# Redesigning a minibinder against a Helicobacter bilis PKD domain protein

The target is a PKD domain-containing protein from Helicobacter bilis.

Target sequence: MEKGANNGFYTDFDTTILEIYATKSVIAIDEVIGFHIVTSIELVEVEWDFGDGEVSSQKDNILKSFSKEGSYNVRLKALVEVENKDYINDKSQDKFVMKEYFRDLEILVC

Starting binder, a 78-residue minibinder: SLAFYKFVQNSGLSQEVKDSIKELMKDPEWAKIFSKVPESQFEYVLEMLVLYYKSVKKGDTSKAESVFQYLKFKFVDQ

Here is the predicted structure of the unmutated complex.
Amino acid sequence: MEKGANNGFYTDFDTTILEIYATKSVIAIDEVIGFHIVTSIELVEVEWDFGDGEVSSQKDNILKSFSKEGSYNVRLKALVEVENKDYINDKSQDKFVMKEYFRDLEILVC
Amino acid sequence: SLAFYKFVQNSGLSQEVKDSIKELMKDPEWAKIFSKVPESQFEYVLEMLVLYYKSVKKGDTSKAESVFQYLKFKFVDQ
């Protein structure tokens, strides 16, 4: 089976990376953990929703604890400026538009 | 793992990047991550390692650390 040779660096990939993590995923009540973003792109703004009624707009240095046992879905909403694909065919449009991205992780508090 | 090592060596990355990743495989914590990556996610992990490499080259140690911590979170700590 023929396969095209890959003779160069990955130049075709627009490597858009946006991921989130916590320092632990199974924690005790009142145990303080960190929440973090891994990204290759500039984030215009973010909102963390921790699933316990608390939110944060910080991009980094988030320290958080949970006062009740349970399973919490933590969601990041990130706002990113991206190229408007319609600009190619309609130069009256903005060259860039805002796009929302969502990432989720779960924390178990026991 | 040997499978991920071969995947890296057969990739289209420059030899400098491949050598950098091979050096990471000597680190016990990185080796643990690589041992837990399923083959279906080899390309994804390779993309993350390119971000790591570029971050190190720029001296952006915070971003490099976040790539490491994310991969540990995703493949080891889950």

The structures here are computed models, and each change in binding is a model's estimate, not a laboratory measurement.

## 1. Y44R

The first mutation is in helix 4 of the binder, where Tyr44 hydrogen-bonds to the target's Glu19. Y44R swaps a neutral aromatic ring for a long, positively charged side chain.

In this model, Y44R appears to leave the binder better at binding the target, so it becomes the working design. Arg44 now forms a salt bridge with Glu19, and the binder settles into a somewhat different pose, in which binder Leu46 loses its contact with target Tyr10. The likely reason for the gain is charge: arginine is a better match for an acidic residue than tyrosine, even with the target's own Arg103 close by.

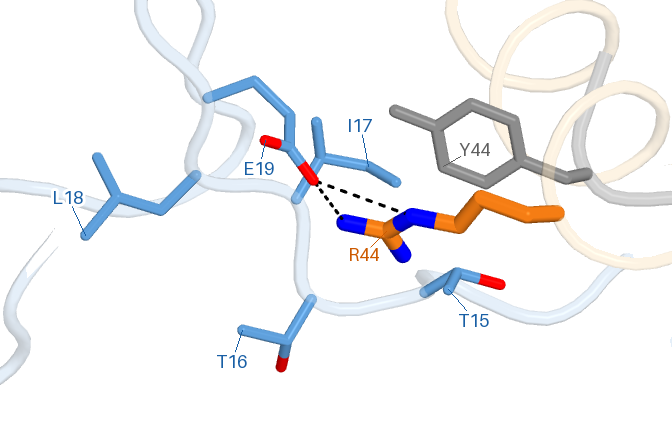
Close-up of Y44R, with the old side chain in gray, the new one in orange and target residues, including Glu19 and Ile17, in blue. The close-ups each come from a single predicted structure, whose polar contacts are dashed; the description keeps to bonds found in a majority of the models.

## 2. K63R

Lys63 sits in helix 5 of the binder, and its side chain hydrogen-bonds to the backbone of the target's Thr39. K63R keeps the positive charge but changes the shape of the group that carries it.

So here's the deal with the K63R variant: it is predicted to bind the target about the same, and the working design stays as it was. Arg63 makes the same hydrogen bond to the Thr39 backbone. Binder residues Met48 and Ser66 both pick up contact with target Val38, but this brings no predicted gain. The two basic side chains probably do the same job here.

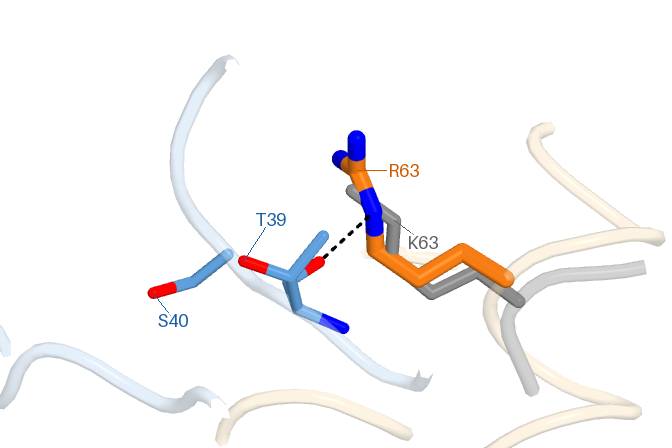
Close-up of K63R, with target residues Thr39 and Ser40.

## 3. L13A and S66T

This variant carries two mutations. In a binder loop, L13A trims a leucine that only grazes target Tyr10. In helix 5, S66T adds a methyl group to a serine lying at the edge of target Tyr21 and Val38.

Introducing the pair is predicted to leave binding to the target intact, and the working design is kept. Ala13 makes only slight contact with target Asp12, while Thr66 rests more firmly against Val38, and binder Val50 now reaches Asp12. With so little contact at either position to begin with, a small effect is unsurprising, though the pair could also hide two opposing ones.

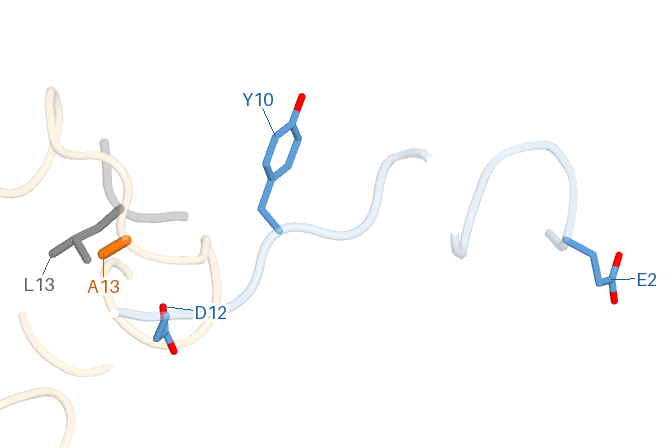
Close-up of L13A, with target residues Glu2, Tyr10 and Asp12.

## 4. R44E and Q69L

R44E reverses the charge at position 44, where the working design's arginine is paired with target Glu19. Q69L, in helix 5, replaces a polar glutamine lying against target Tyr21 with a greasy leucine.

So, this variant versus the working design: it is predicted to bind far more weakly, and it is dropped. Glu44 now sits near Glu19, negative beside negative, which is a plausible source of much of the damage. The pose moves too: binder Tyr70 loses its hydrogen bond to Glu19, and binder Phe73 trades Ala22 and Leu105 for Thr23. Leu69 still touches Tyr21, but its share of the loss can't be separated out.

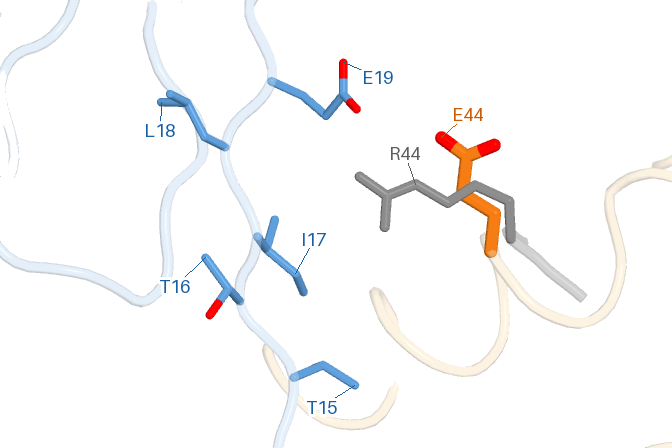
Close-up of R44E, with target residues including Glu19 and Ile17.

## 5. M48F and K63R

Met48, in helix 4, rests against target Ile17. M48F replaces its flexible chain with an aromatic ring. K63R returns alongside it, at the position that hydrogen-bonds to the Thr39 backbone.

In this model, the pair appears to leave the binder better at binding the target, and both mutations are carried forward. Phe48 reaches Ile17, Val38 and the target's Glu19, while Arg63 keeps its hydrogen bond. The pose adjusts, and binder Ser14 gains hydrogen bonds to target Asp12 through both its backbone and its side chain. Binder Glu47 also meets target Phe13, although Tyr70 loses its hydrogen bond to Glu19. Since K63R alone changes little in the same background, the gain probably comes mostly from M48F, whose larger ring covers more of the surface.

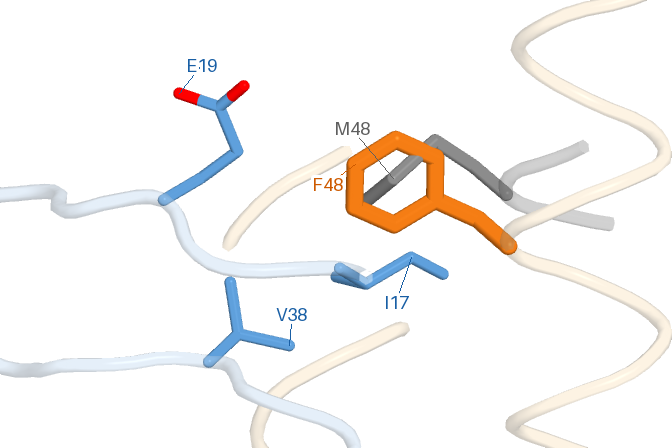
Close-up of M48F, with target residues Ile17, Glu19 and Val38.

## 6. S66T

S66T now appears alone. In the working design, Ser66 sits against target Tyr21 and Val38.

So here's the deal with the S66T variant: it is predicted to bind the target about the same, and the working design is unchanged. Thr66 touches the same two residues. One extra methyl group probably adds too little new surface to matter.

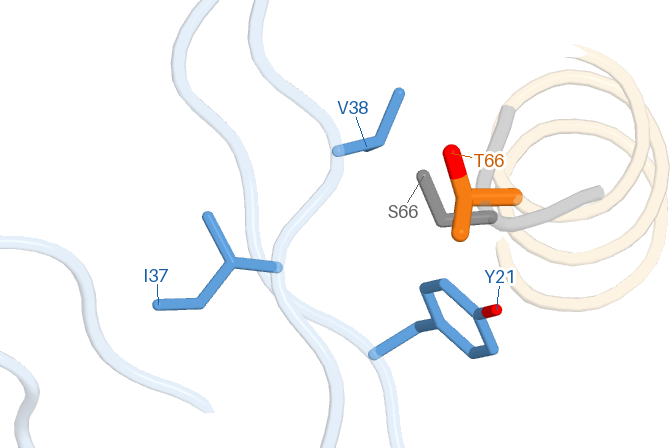
Close-up of S66T, with target residues Tyr21, Ile37 and Val38.

## 7. E43K

Glu43, in helix 4, lies against target Phe13. E43K reverses its charge.

Introducing E43K is predicted to leave binding to the target intact, so there is nothing to carry forward. That is notable, because Lys43 has no lasting contact with the target, and in the shifted pose Ser14 loses both of its hydrogen bonds to Asp12. The contacts don't explain why these losses cost so little.

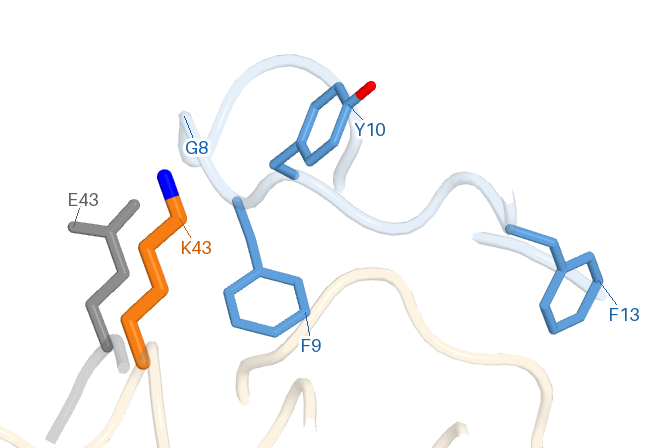
Close-up of E43K, with target residues Gly8, Phe9, Tyr10 and Phe13.

## 8. F73M

Phe73, in helix 5, lies against target Tyr21 and Ala22. F73M keeps the position hydrophobic but removes the ring.

So, the F73M variant versus the working design: the variant is predicted to bind more weakly, and it is set aside. Met73 holds on to Tyr21 but not Ala22, and binder Tyr70 loses its contact with target Ile20. Methionine probably fills this spot less well than the broad, rigid ring.

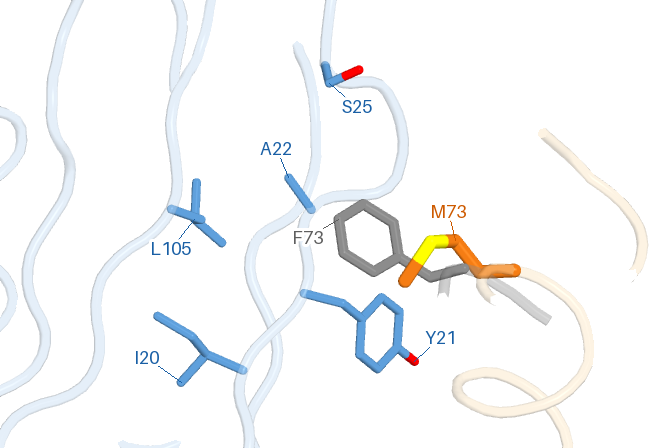
Close-up of F73M, with target residues including Tyr21, Ala22 and Leu105.

## 9. E43F and L51S

Both mutations are in helix 4. E43F puts an aromatic ring where Glu43 meets target Phe13. L51S replaces a leucine nestled against target Ile17 and Ser40 with a small polar residue.

In this model, the pair appears to leave the binder far worse at binding the target, and the working design stands. Phe43 finds no stable partner on the target, and Ser51 has only a light touch on Ile17. Nearby, Val50 gains Phe13 and Arg63 gains Ser40, evidently without making up the difference. Losing leucine's hydrophobic bulk is a likely contributor, but the two mutations are not tested apart.

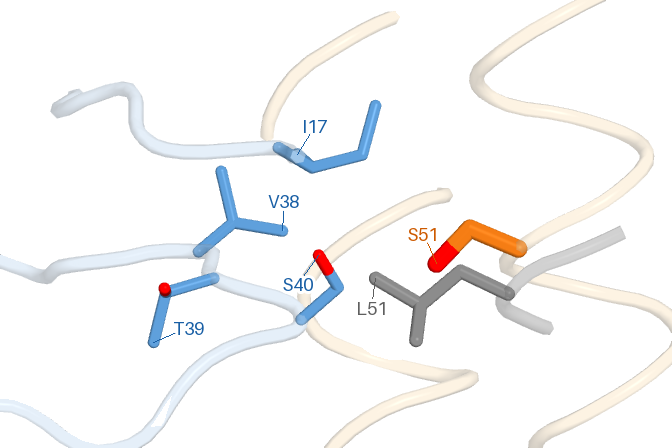
Close-up of L51S, with target residues Ile17, Val38, Thr39 and Ser40.

## 10. E43K and Y53H

E43K comes back, again removing the glutamate that touches Phe13. It is joined by Y53H, also in helix 4, at a tyrosine with no lasting contact with the target.

So here's the deal with this variant: it is predicted to bind the target about the same, and the working design remains. Lys43 brushes target Tyr10, and His53 stays as uninvolved as Tyr53. A change away from the interface can be expected to have little direct effect.

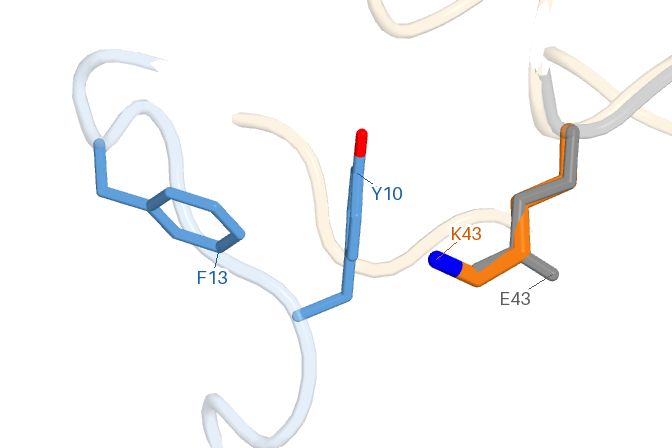
Close-up of E43K in the variant that also carries Y53H, with target residues Tyr10 and Phe13.

## 11. V17F

Val17, in helix 2, makes only marginal contact with target Asp12. V17F introduces a much larger aromatic side chain.

Introducing V17F is predicted to lower binding to the target, so it goes no further. Phe17 has no lasting contact with the target, and both Ser14 hydrogen bonds to Asp12 disappear. Those bonds also vanish with E43K at no predicted cost, so their loss alone is not a sufficient explanation. The ring's extra bulk may disturb the binder itself, but the contacts don't settle it.

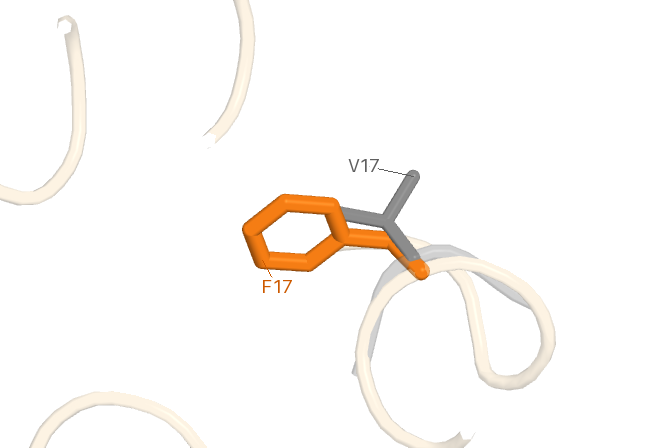
Close-up of V17F, with the old binder laid onto the new pose and no target residue close enough to be drawn.

## 12. E47K

Glu47, in helix 4, touches target Phe13 and Thr15. E47K reverses its charge.

So, the E47K variant versus the working design: the variant is predicted to bind far more weakly, and it is rejected. Yet Lys47 touches Phe13, Asp14 and Ile17, and Val50 gains Phe13 and Thr15. Only the Ser14 hydrogen bonds to Asp12 are lost. The contact list doesn't account for so large a drop; it shows that more contacts need not mean better predicted binding.

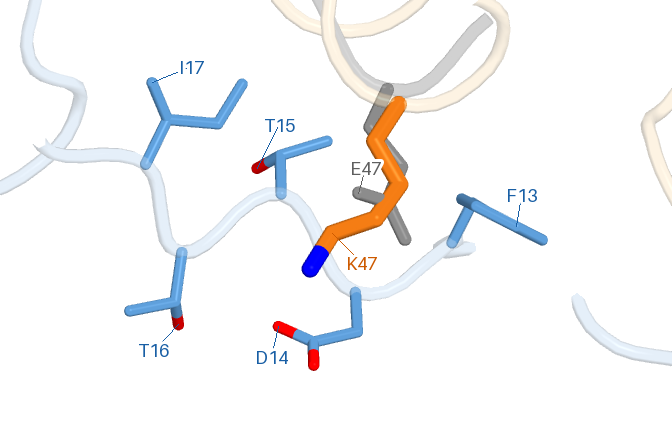
Close-up of E47K, with target residues including Phe13, Asp14 and Ile17.

## 13. E47D and F73R

E47D keeps the negative charge near Phe13 and Thr15 but shortens the side chain. F73R replaces the ring against Tyr21 and Ala22 with a charged chain.

In this model, the pair appears to leave the binder far worse at binding the target, and neither mutation is kept. Asp47 makes only faint contact with Thr15 and Ile17. Arg73 touches Tyr21 and Thr23 and hydrogen-bonds to the backbone of Ala22 and Thr23, while Arg44 gains a hydrogen bond to the Thr16 backbone. Meanwhile, Ser66 loses Val38 and Tyr70 loses Ile20. The new polar contacts probably don't replace the lost hydrophobic ones, though the blame can't be divided between the mutations.

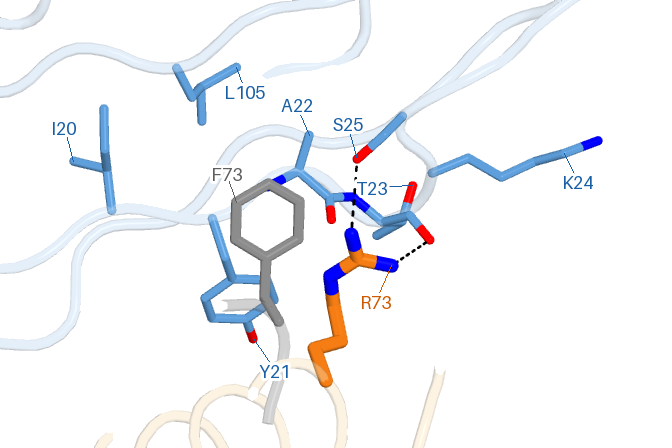
Close-up of F73R, with target residues including Tyr21, Ala22 and Thr23.

## 14. L46M

Leu46, in helix 4, leans on target Phe13. L46M exchanges one hydrophobic side chain for a more flexible one.

So here's the deal with the L46M variant: it is predicted to bind the target about the same, and the working design is retained. Met46 has no lasting contact with the target, but binder Lys54 gains a hydrogen bond to the Asp12 backbone. That new bond may offset the lost contact.

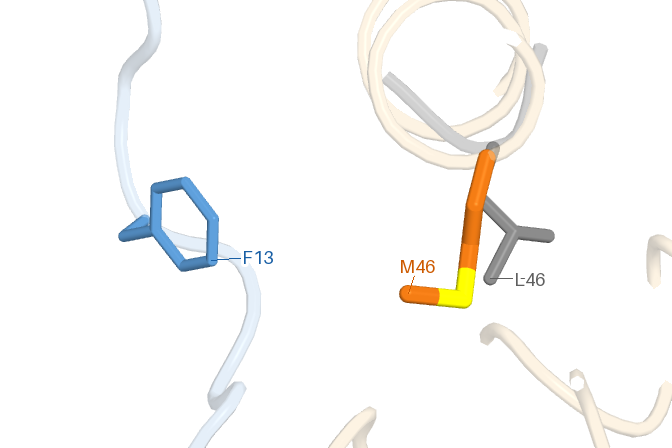
Close-up of L46M, with target residue Phe13.

## 15. L13A and E47R

L13A returns, now trimming a leucine that rests against target Asp12. E47R puts a positive charge where Glu47 meets Phe13 and Thr15.

Introducing the pair is predicted to lower binding to the target by a wide margin, and the working design holds. Ala13 just reaches Asp12, and Arg47 keeps Thr15 but loses Phe13. E47K alone is also far worse, so the positive charge at position 47 is the likelier problem, although L13A may contribute.

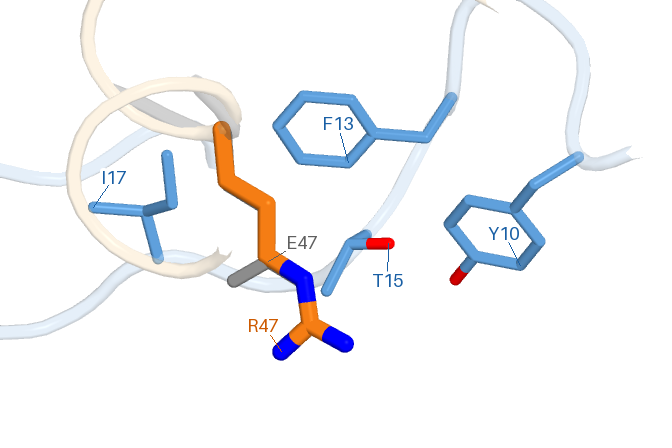
Close-up of E47R, with target residues Tyr10, Phe13, Thr15 and Ile17.

## 16. E43D and L51I

E43D shortens the acidic side chain beside Phe13. L51I moves a branch point within the hydrophobic side chain that meets Ile17 and Ser40.

So, this variant versus the working design: it is predicted to bind far more weakly, and it is discarded. Asp43 has no stable contact with the target, and with the altered pose the Ser14 hydrogen bonds to Asp12 are gone. Ile51, however, keeps Ile17 and Ser40 and adds Thr15. The contacts don't explain the size of the loss, and the two mutations remain entangled.

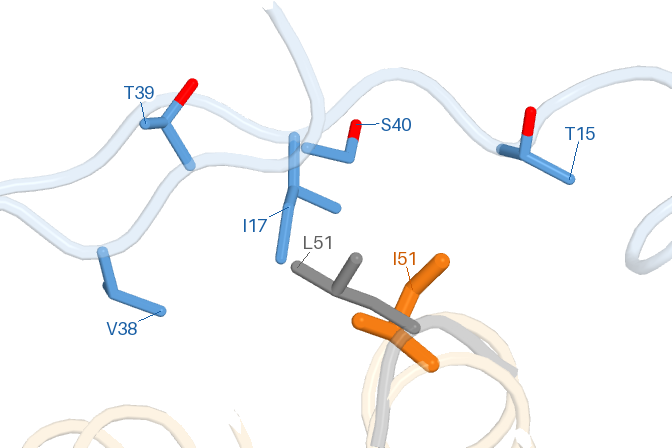
Close-up of L51I, with target residues including Thr15, Ile17 and Ser40.

## 17. R63D and Q69E

R63D replaces the arginine that hydrogen-bonds to the Thr39 backbone with a short acidic residue. Q69E gives the side chain against Tyr21 a negative charge.

In this model, the pair appears to leave the binder worse at binding the target, so the working design stays. Asp63 has no lasting contact with the target, while Glu69 still touches Tyr21. The Ser14 hydrogen bonds to Asp12 are lost as well. Losing the reach of Arg63 plausibly hurts, but Q69E may share the blame.

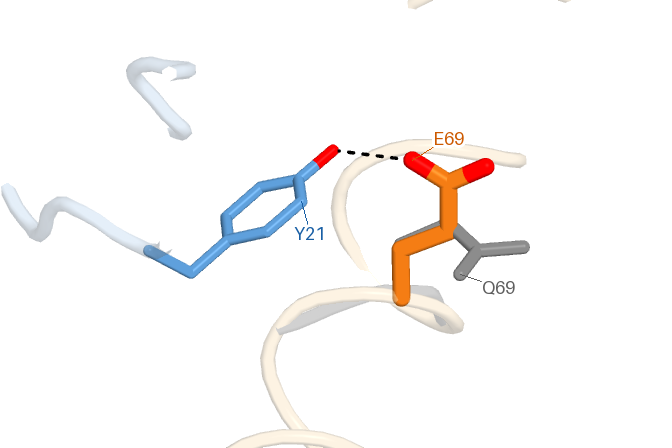
Close-up of Q69E, with target residue Tyr21.

## The final design

The best design of the run carries Y44R, M48F and K63R, and is predicted to bind far better than the starting binder.

Final sequence: SLAFYKFVQNSGLSQEVKDSIKELMKDPEWAKIFSKVPESQFERVLEFLVLYYKSVKKGDTSRAESVFQYLKFKFVDQ

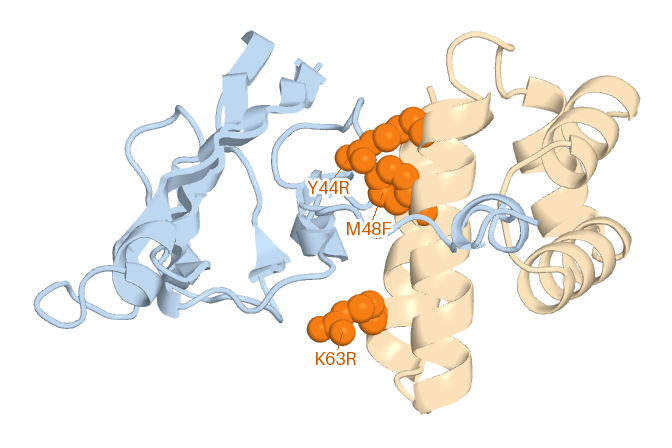
The whole final complex, with the target in pale blue, the binder in pale orange and the side chains that differ from the start as orange spheres.

## What this target wants from a binder

The predictions favor a positive charge at position 44, facing the target's Glu19. Arginine improves on tyrosine there, and the one variant with glutamate is far worse, though it also carries Q69L.

They favor hydrophobic side chains on the strand surface. Phenylalanine at 48 spans Ile17, Glu19 and Val38, and is the probable main source of the second gain. Phenylalanine at 73 covers Tyr21 and Ala22; methionine is worse, and arginine appears only in a far worse pair. Leucine at 51 looks worth keeping, since serine and isoleucine both occur in far worse pairs, but neither is tested alone.

At 63, a long basic side chain that can reach the Thr39 backbone is favored, and lysine and arginine look interchangeable. Aspartate fares worse, in company with Q69E. Glutamine at 69 is best left alone for now, as both replacements come in losing pairs.

Glutamate at 47 deserves the most caution. Lysine alone is far worse, and arginine and aspartate both appear in far worse pairs, even though the contacts don't say why.

Other positions are more forgiving: threonine at 66, methionine at 46 and lysine at 43 change little. That tolerance at 43 may not extend to phenylalanine or aspartate, which appear only in far worse pairs. A bulky ring at 17 is best avoided.

Finally, contact counting is a poor guide on its own. The Ser14 hydrogen bonds to Asp12 vanish in neutral and harmful variants alike, and E47K gains contacts while its predicted binding falls sharply.